Side-chain choices in a minibinder against a DUF1327 protein

The target is a DUF1327 domain-containing protein from Enterobacteriaceae. Its site is mostly helical, combining nonpolar side chains with a loop that offers hydrogen-bonding groups.

Target sequence: MNLQALKQALKPKLNETKIDGFTVYIHRPSIKDASNCTTLEAVLVYCVKDENGKPIFALEDDNDLINVSEIDQVLANEIYIKVLALISTEDEVDSTEKK

The starting design, a 90-residue helical minibinder: QSLEERQRAMLKDRLRRLMIKMMLLKALSVKKMNERGDPDAARINKKYSAINEKGGKMIRGDATKKELREQIKVVRKSVRELRKLYKKLN

A model of the two together, with the target as the first chain:
Amino acid sequence: MNLQALKQALKPKLNETKIDGFTVYIHRPSIKDASNCTTLEAVLVYCVKDENGKPIFALEDDNDLINVSEIDQVLANEIYIKVLALISTEDEVDSTEKK
Amino acid sequence: QSLEERQRAMLKDRLRRLMIKMMLLKALSVKKMNERGDPDAARINKKYSAINEKGGKMIRGDATKKELREQIKVVRKSVRELRKLYKKLN
Repeated sequence: MNLQALKQALKPKLNETKIDGFTVYIHRPSIKDASNCTTLEAVLVYCVKDENGKPIFALEDDNDLINVSEIDQVLANEIYIKVLALISTEDEVDSTEKK
Repeated sequence: QSLEERQRAMLKDRLRRLMIKMMLLKALSVKKMNERGDPDAARINKKYSAINEKGGKMIRGDATKKELREQIKVVRKSVRELRKLYKKLN
């Protein structure tokens, strides 16, 4: 068994998407990051990457990364929706829940 | 790992998955409401963001099994409310 090939196959798969004409790469969180991915800001920091698999966003000012608090609210929400849709597993709606 | 710790971990994972669904439905609903100029969007966003914040603290902290089960019920109810809202918006 080739463990290096398995390790690469088990990493979160990058999914190309476009935000306002820019290409970014979204993915489901690793096990390490999953418990931290409960806010919009954390989702953007942990689950959004550039084409080289490197982070784009940070929770604070950073010389190389975009501070999530400075992002346009509409665009941030659009990225958030796309990542959450990727993470979320659609379940059958309880048809008896609401009349 | 003790049985208690395993049970708490299972409940945290269940809560986390439900919260993601809740926040997706909230984000979609708020987007639609804002596109229509519905002033209630701010209230909807605030309500479910507060529920999400409480759940997030429980996942990262030492919430008891009872507290986790109670919050799961709150979030499940919130998901049902938001599905109804989103259906009405579409």

Initially, the binder's first helix lays I20, L24, A27 and L28 along the target helix spanning I81 to S88, while its second helix meets target S35 and T38. All structures and changes in binding here come from prediction, not experiment. Each variant makes substitutions in the running best binder, at first the starting design, and is compared with it.

What do L24E, A27V and G56A do together?

Result: Predicted affinity is far lower. Binder L24 had rested on target I81, L84 and A85, A27 on I81, and G56 near T38; now no reliable pose emerges. Burying a charge at 24 is a plausible cause, though the substitutions are not separated.

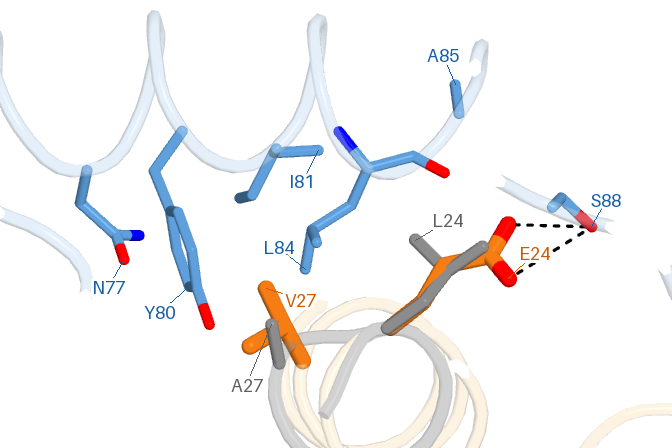
L24E and A27V near target I81, L84 and A85, with old side chains gray, new ones orange and target residues blue. These views use one predicted model apiece and draw its polar contacts as dashes; the description keeps to bonds found in a majority of the models.

How does L24K fare with A27S and K31M?

Result: This variant scores far below the running best and cannot be placed with confidence. Binder K31 only grazed target N77 and I81, but positions 24 and 27 sat on nonpolar surface, which probably suits lysine and serine poorly.

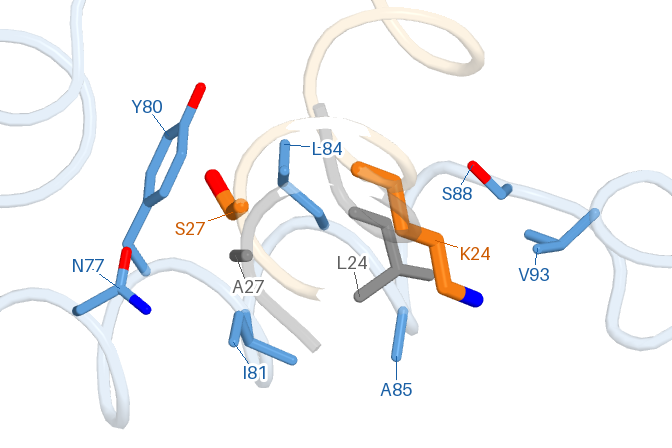
L24K and A27S beside target I81, L84 and A85.

What follows from L24G, L28R and R80W?

Result: They are predicted to destabilize the complex greatly, leaving its geometry uncertain. Both leucines that covered target I81 are gone, and glycine tends to weaken helices. Either may matter more than replacing R80, which had no steady contact from the binder's third helix.

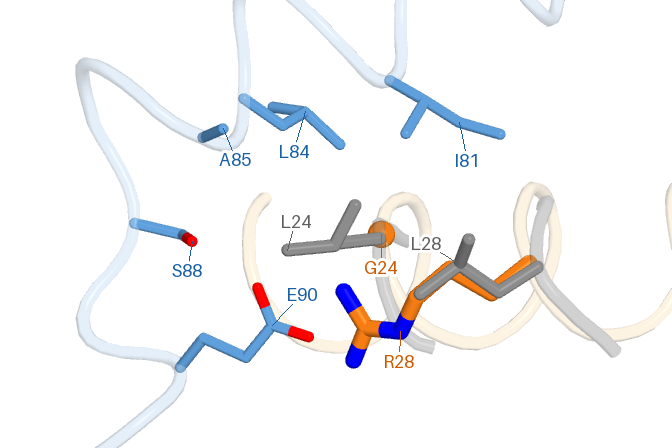
L24G and L28R facing target I81, L84 and A85.

What about R16V alone?

Result: Predicted affinity drops sharply, with no dependable pose. Arginine reached target A34 from the first helix, and a short, branched valine may be unable to span that distance.

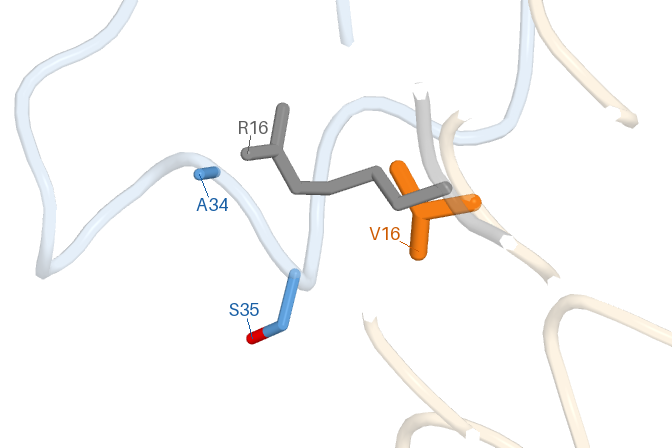
R16V next to target A34 and S35.

How do L28I, I59K and K84H compare?

Result: They score far below the running best, and the docking is unresolved. Binder L28 had touched target I81 and I59 target S35, while K84 had no lasting partner. Altered branching at 28 or a charge at 59 could be responsible.

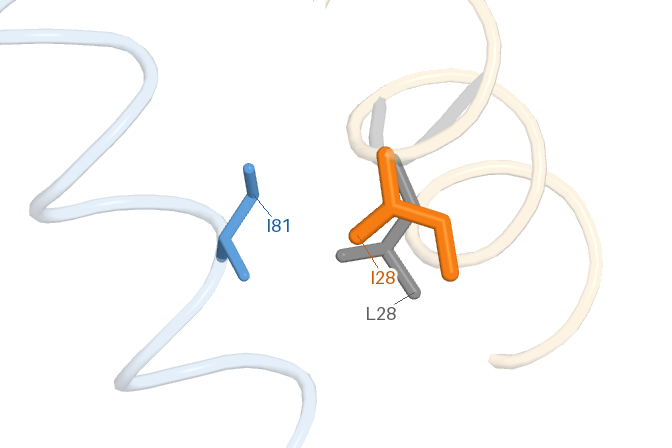
L28I by target I81, with the variant laid onto the earlier pose.

What does L24W do?

Result: It is predicted to destabilize the complex severely. No convincing arrangement replaces leucine's fit against target I81, L84 and A85, suggesting that the large indole ring is hard to accommodate.

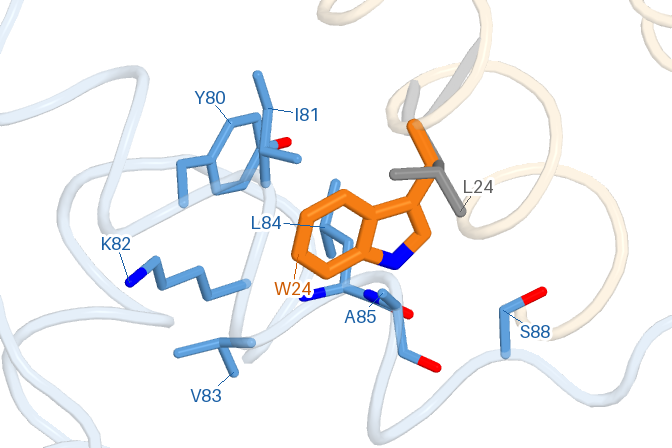
L24W superimposed on the earlier pose, near target I81, L84 and A85.

And K21L?

Result: Predicted affinity is much lower, and the binder's placement becomes uncertain. This first-helix lysine only brushed target S88, so the contacts do not explain the loss.

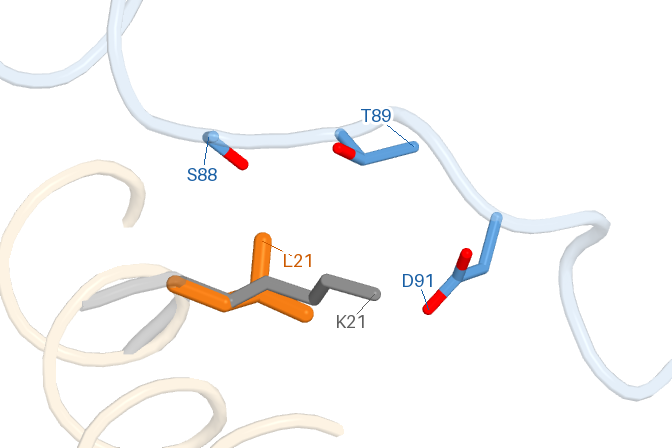
K21L overlaid on the earlier pose, beside target S88, T89 and D91.

What is the effect of A27H?

Result: The variant scores far below the running best, without a trustworthy pose. Alanine's methyl group sat against target I81, where a larger, polar ring probably fits badly.

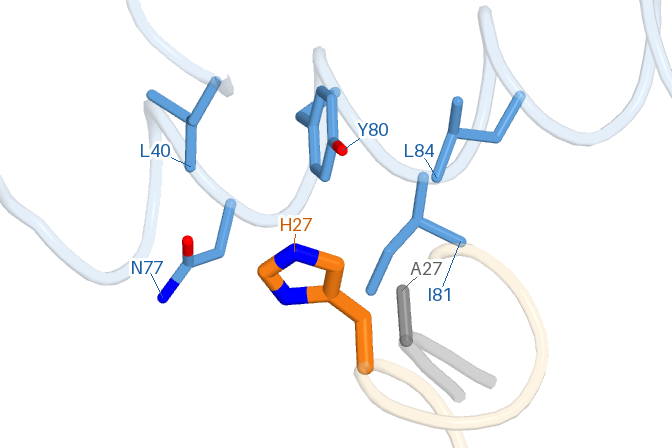
A27H among target N77, Y80 and I81.

Where does K31R rank?

Result: Far below the running best, with no clear binding mode. The charge is conserved and the lysine scarcely met target N77 and I81, so the contacts offer no explanation.

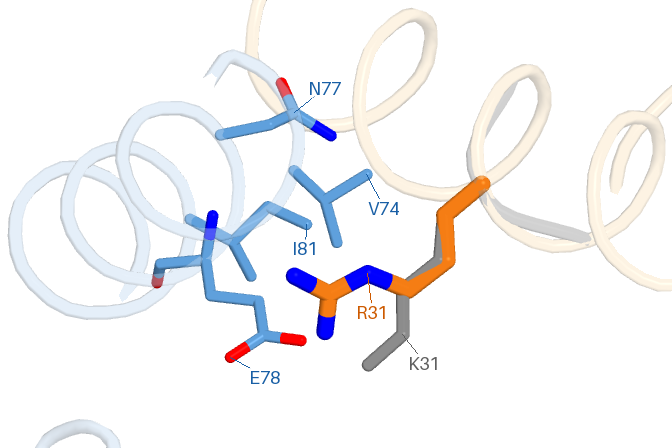
K31R placed on the earlier pose, near target N77, E78 and I81.

What happens with R16W?

Result: Predicted affinity is far higher, and this variant becomes the running best. Where arginine lay against target A34 alone, tryptophan contacts P29, A34, C37 and I87 and hydrogen-bonds to the backbone of A34 and C37. Its broad ring appears to bridge the two parts of the site, outweighing the lost contact between binder M19 and target T38. R16W is carried forward.

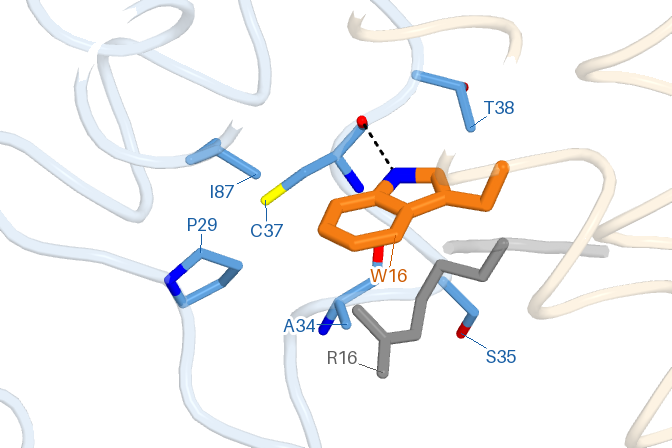
R16W among target P29, A34, C37 and I87.

With W16 in place, how does L24A fare?

Result: It is predicted to destabilize the complex greatly, and no reliable pose remains. In the running best, L24 covers target L84 and A85; alanine is probably too short to do so.

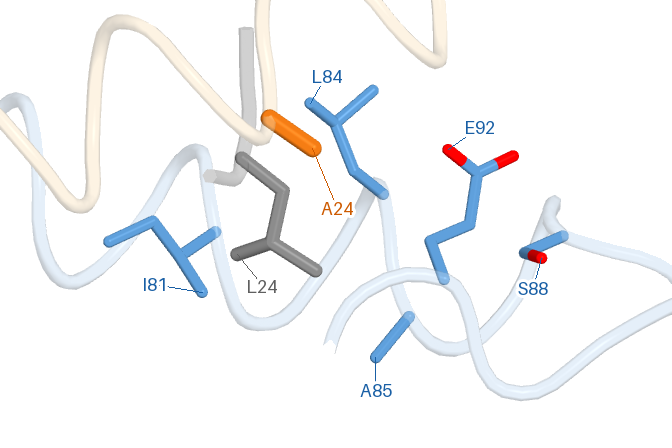
L24A opposite target L84 and A85.

What does A27I change?

Result: Predicted affinity is lower. Isoleucine keeps alanine's contact with target I81 and adds Y80, yet the extra contact does not pay off. A small residue may let the helices sit together more comfortably.

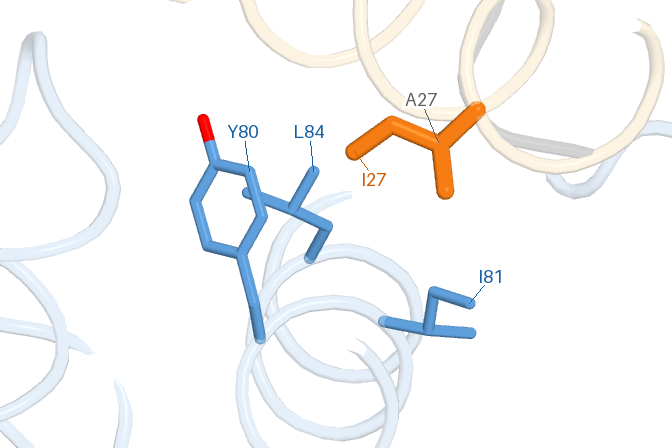
A27I near target Y80 and I81, with the old binder laid onto the new pose.

How about I59H?

Result: It scores below the running best. Histidine still meets target S35 from the second helix, but binder W16 loses its hydrogen bond to the target C37 backbone. The new ring may disturb how the tryptophan sits.

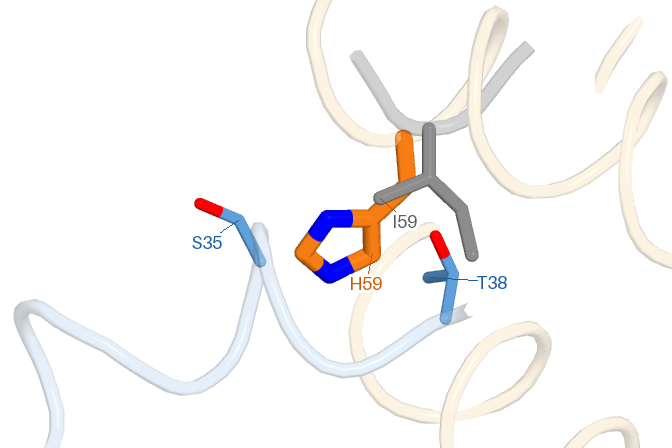
I59H beside target S35 and T38.

What comes of combining L24Y, R60S and R69Y?

Result: The set is predicted to destabilize the complex. Y24 touches target I81 as well as L84 and A85, S60 loses arginine's hydrogen bond to target T38, and third-helix position 69 stays without a steady partner. The binder shifts: its A27 backbone hydrogen-bonds to target N77 and K31 meets I81, while W16 leaves target P29 and I59 leaves S35. Gains at one end may come at the other's expense, but no substitution is isolated.

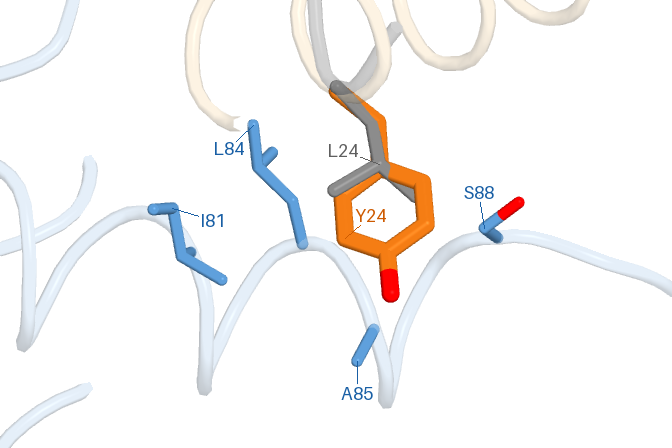
L24Y against target I81, L84 and A85.

And L24F by itself?

Result: Predicted affinity falls steeply, and the pose is no longer well defined. Phenylalanine is nonpolar like the leucine that lay on target L84 and A85, so shape seems to matter too.

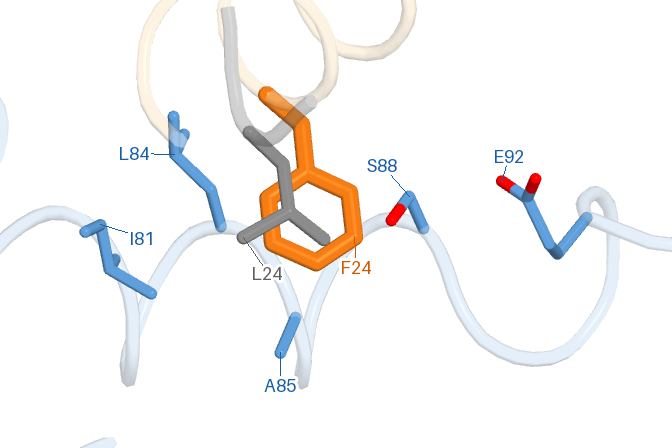
L24F near target I81, L84 and A85.

What do M23N, N45A and I59V do together?

Result: They are predicted to stabilize the complex, giving a new running best. First-helix N23 skims target Y80 and L84, as methionine did, and now T38 too. In the second helix, V59 keeps the contact with target S35, and position 45 has no steady partner before or after. The pose moves, returning binder M19 to target T38 and letting binder R83 form a salt bridge with target D94. These contacts may explain the gain, which cannot be assigned to any one substitution.

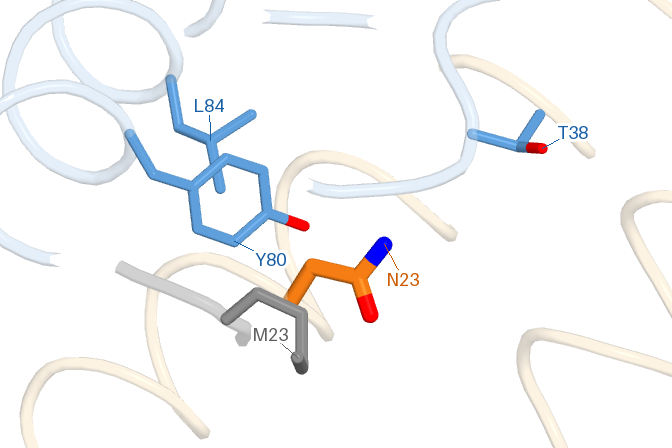
M23N near target T38, Y80 and L84.

The best design overall carries R16W, M23N, N45A and I59V, scores far above the start and has a confidently predicted interface: QSLEERQRAMLKDRLWRLMIKMNLLKALSVKKMNERGDPDAARIAKKYSAINEKGGKMVRGDATKKELREQIKVVRKSVRELRKLYKKLN

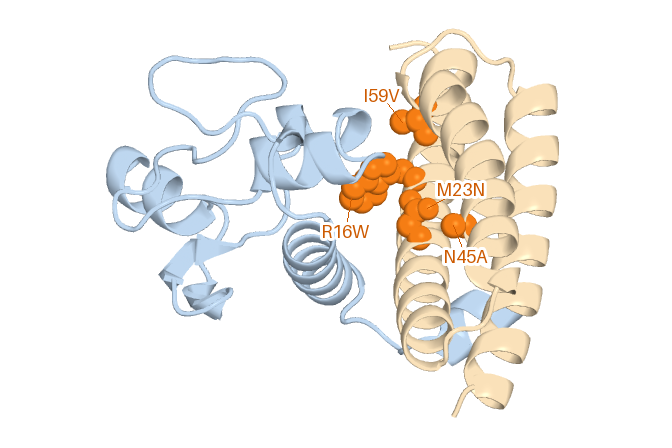
The whole final complex, with the target pale blue, the binder pale orange and side chains that differ from the start as orange spheres.

Against this target, the predictions favor tryptophan at binder position 16, which in the final model contacts target P29, A34 and I87 and hydrogen-bonds to the A34 backbone. They also favor an aliphatic first-helix face along target I81 to S88: isoleucine at 20, leucines at 24 and 28, and a small alanine at 27. Around target S35 and T38, binder M19 and a branched nonpolar residue at 59 supply packing, while N52 and R60 supply hydrogen bonds. Third-helix R80 and R83 reach the acidic target residues E97 and D94.

The predictions disfavor valine at 16, small or aromatic residues at 24, added bulk at 27 and histidine at 59. Charge at 24 also looks unfavorable, although it appears only alongside other substitutions. Even the peripheral lysines at 21 and 31 merit caution, since light contact does not guarantee that a position is free to change.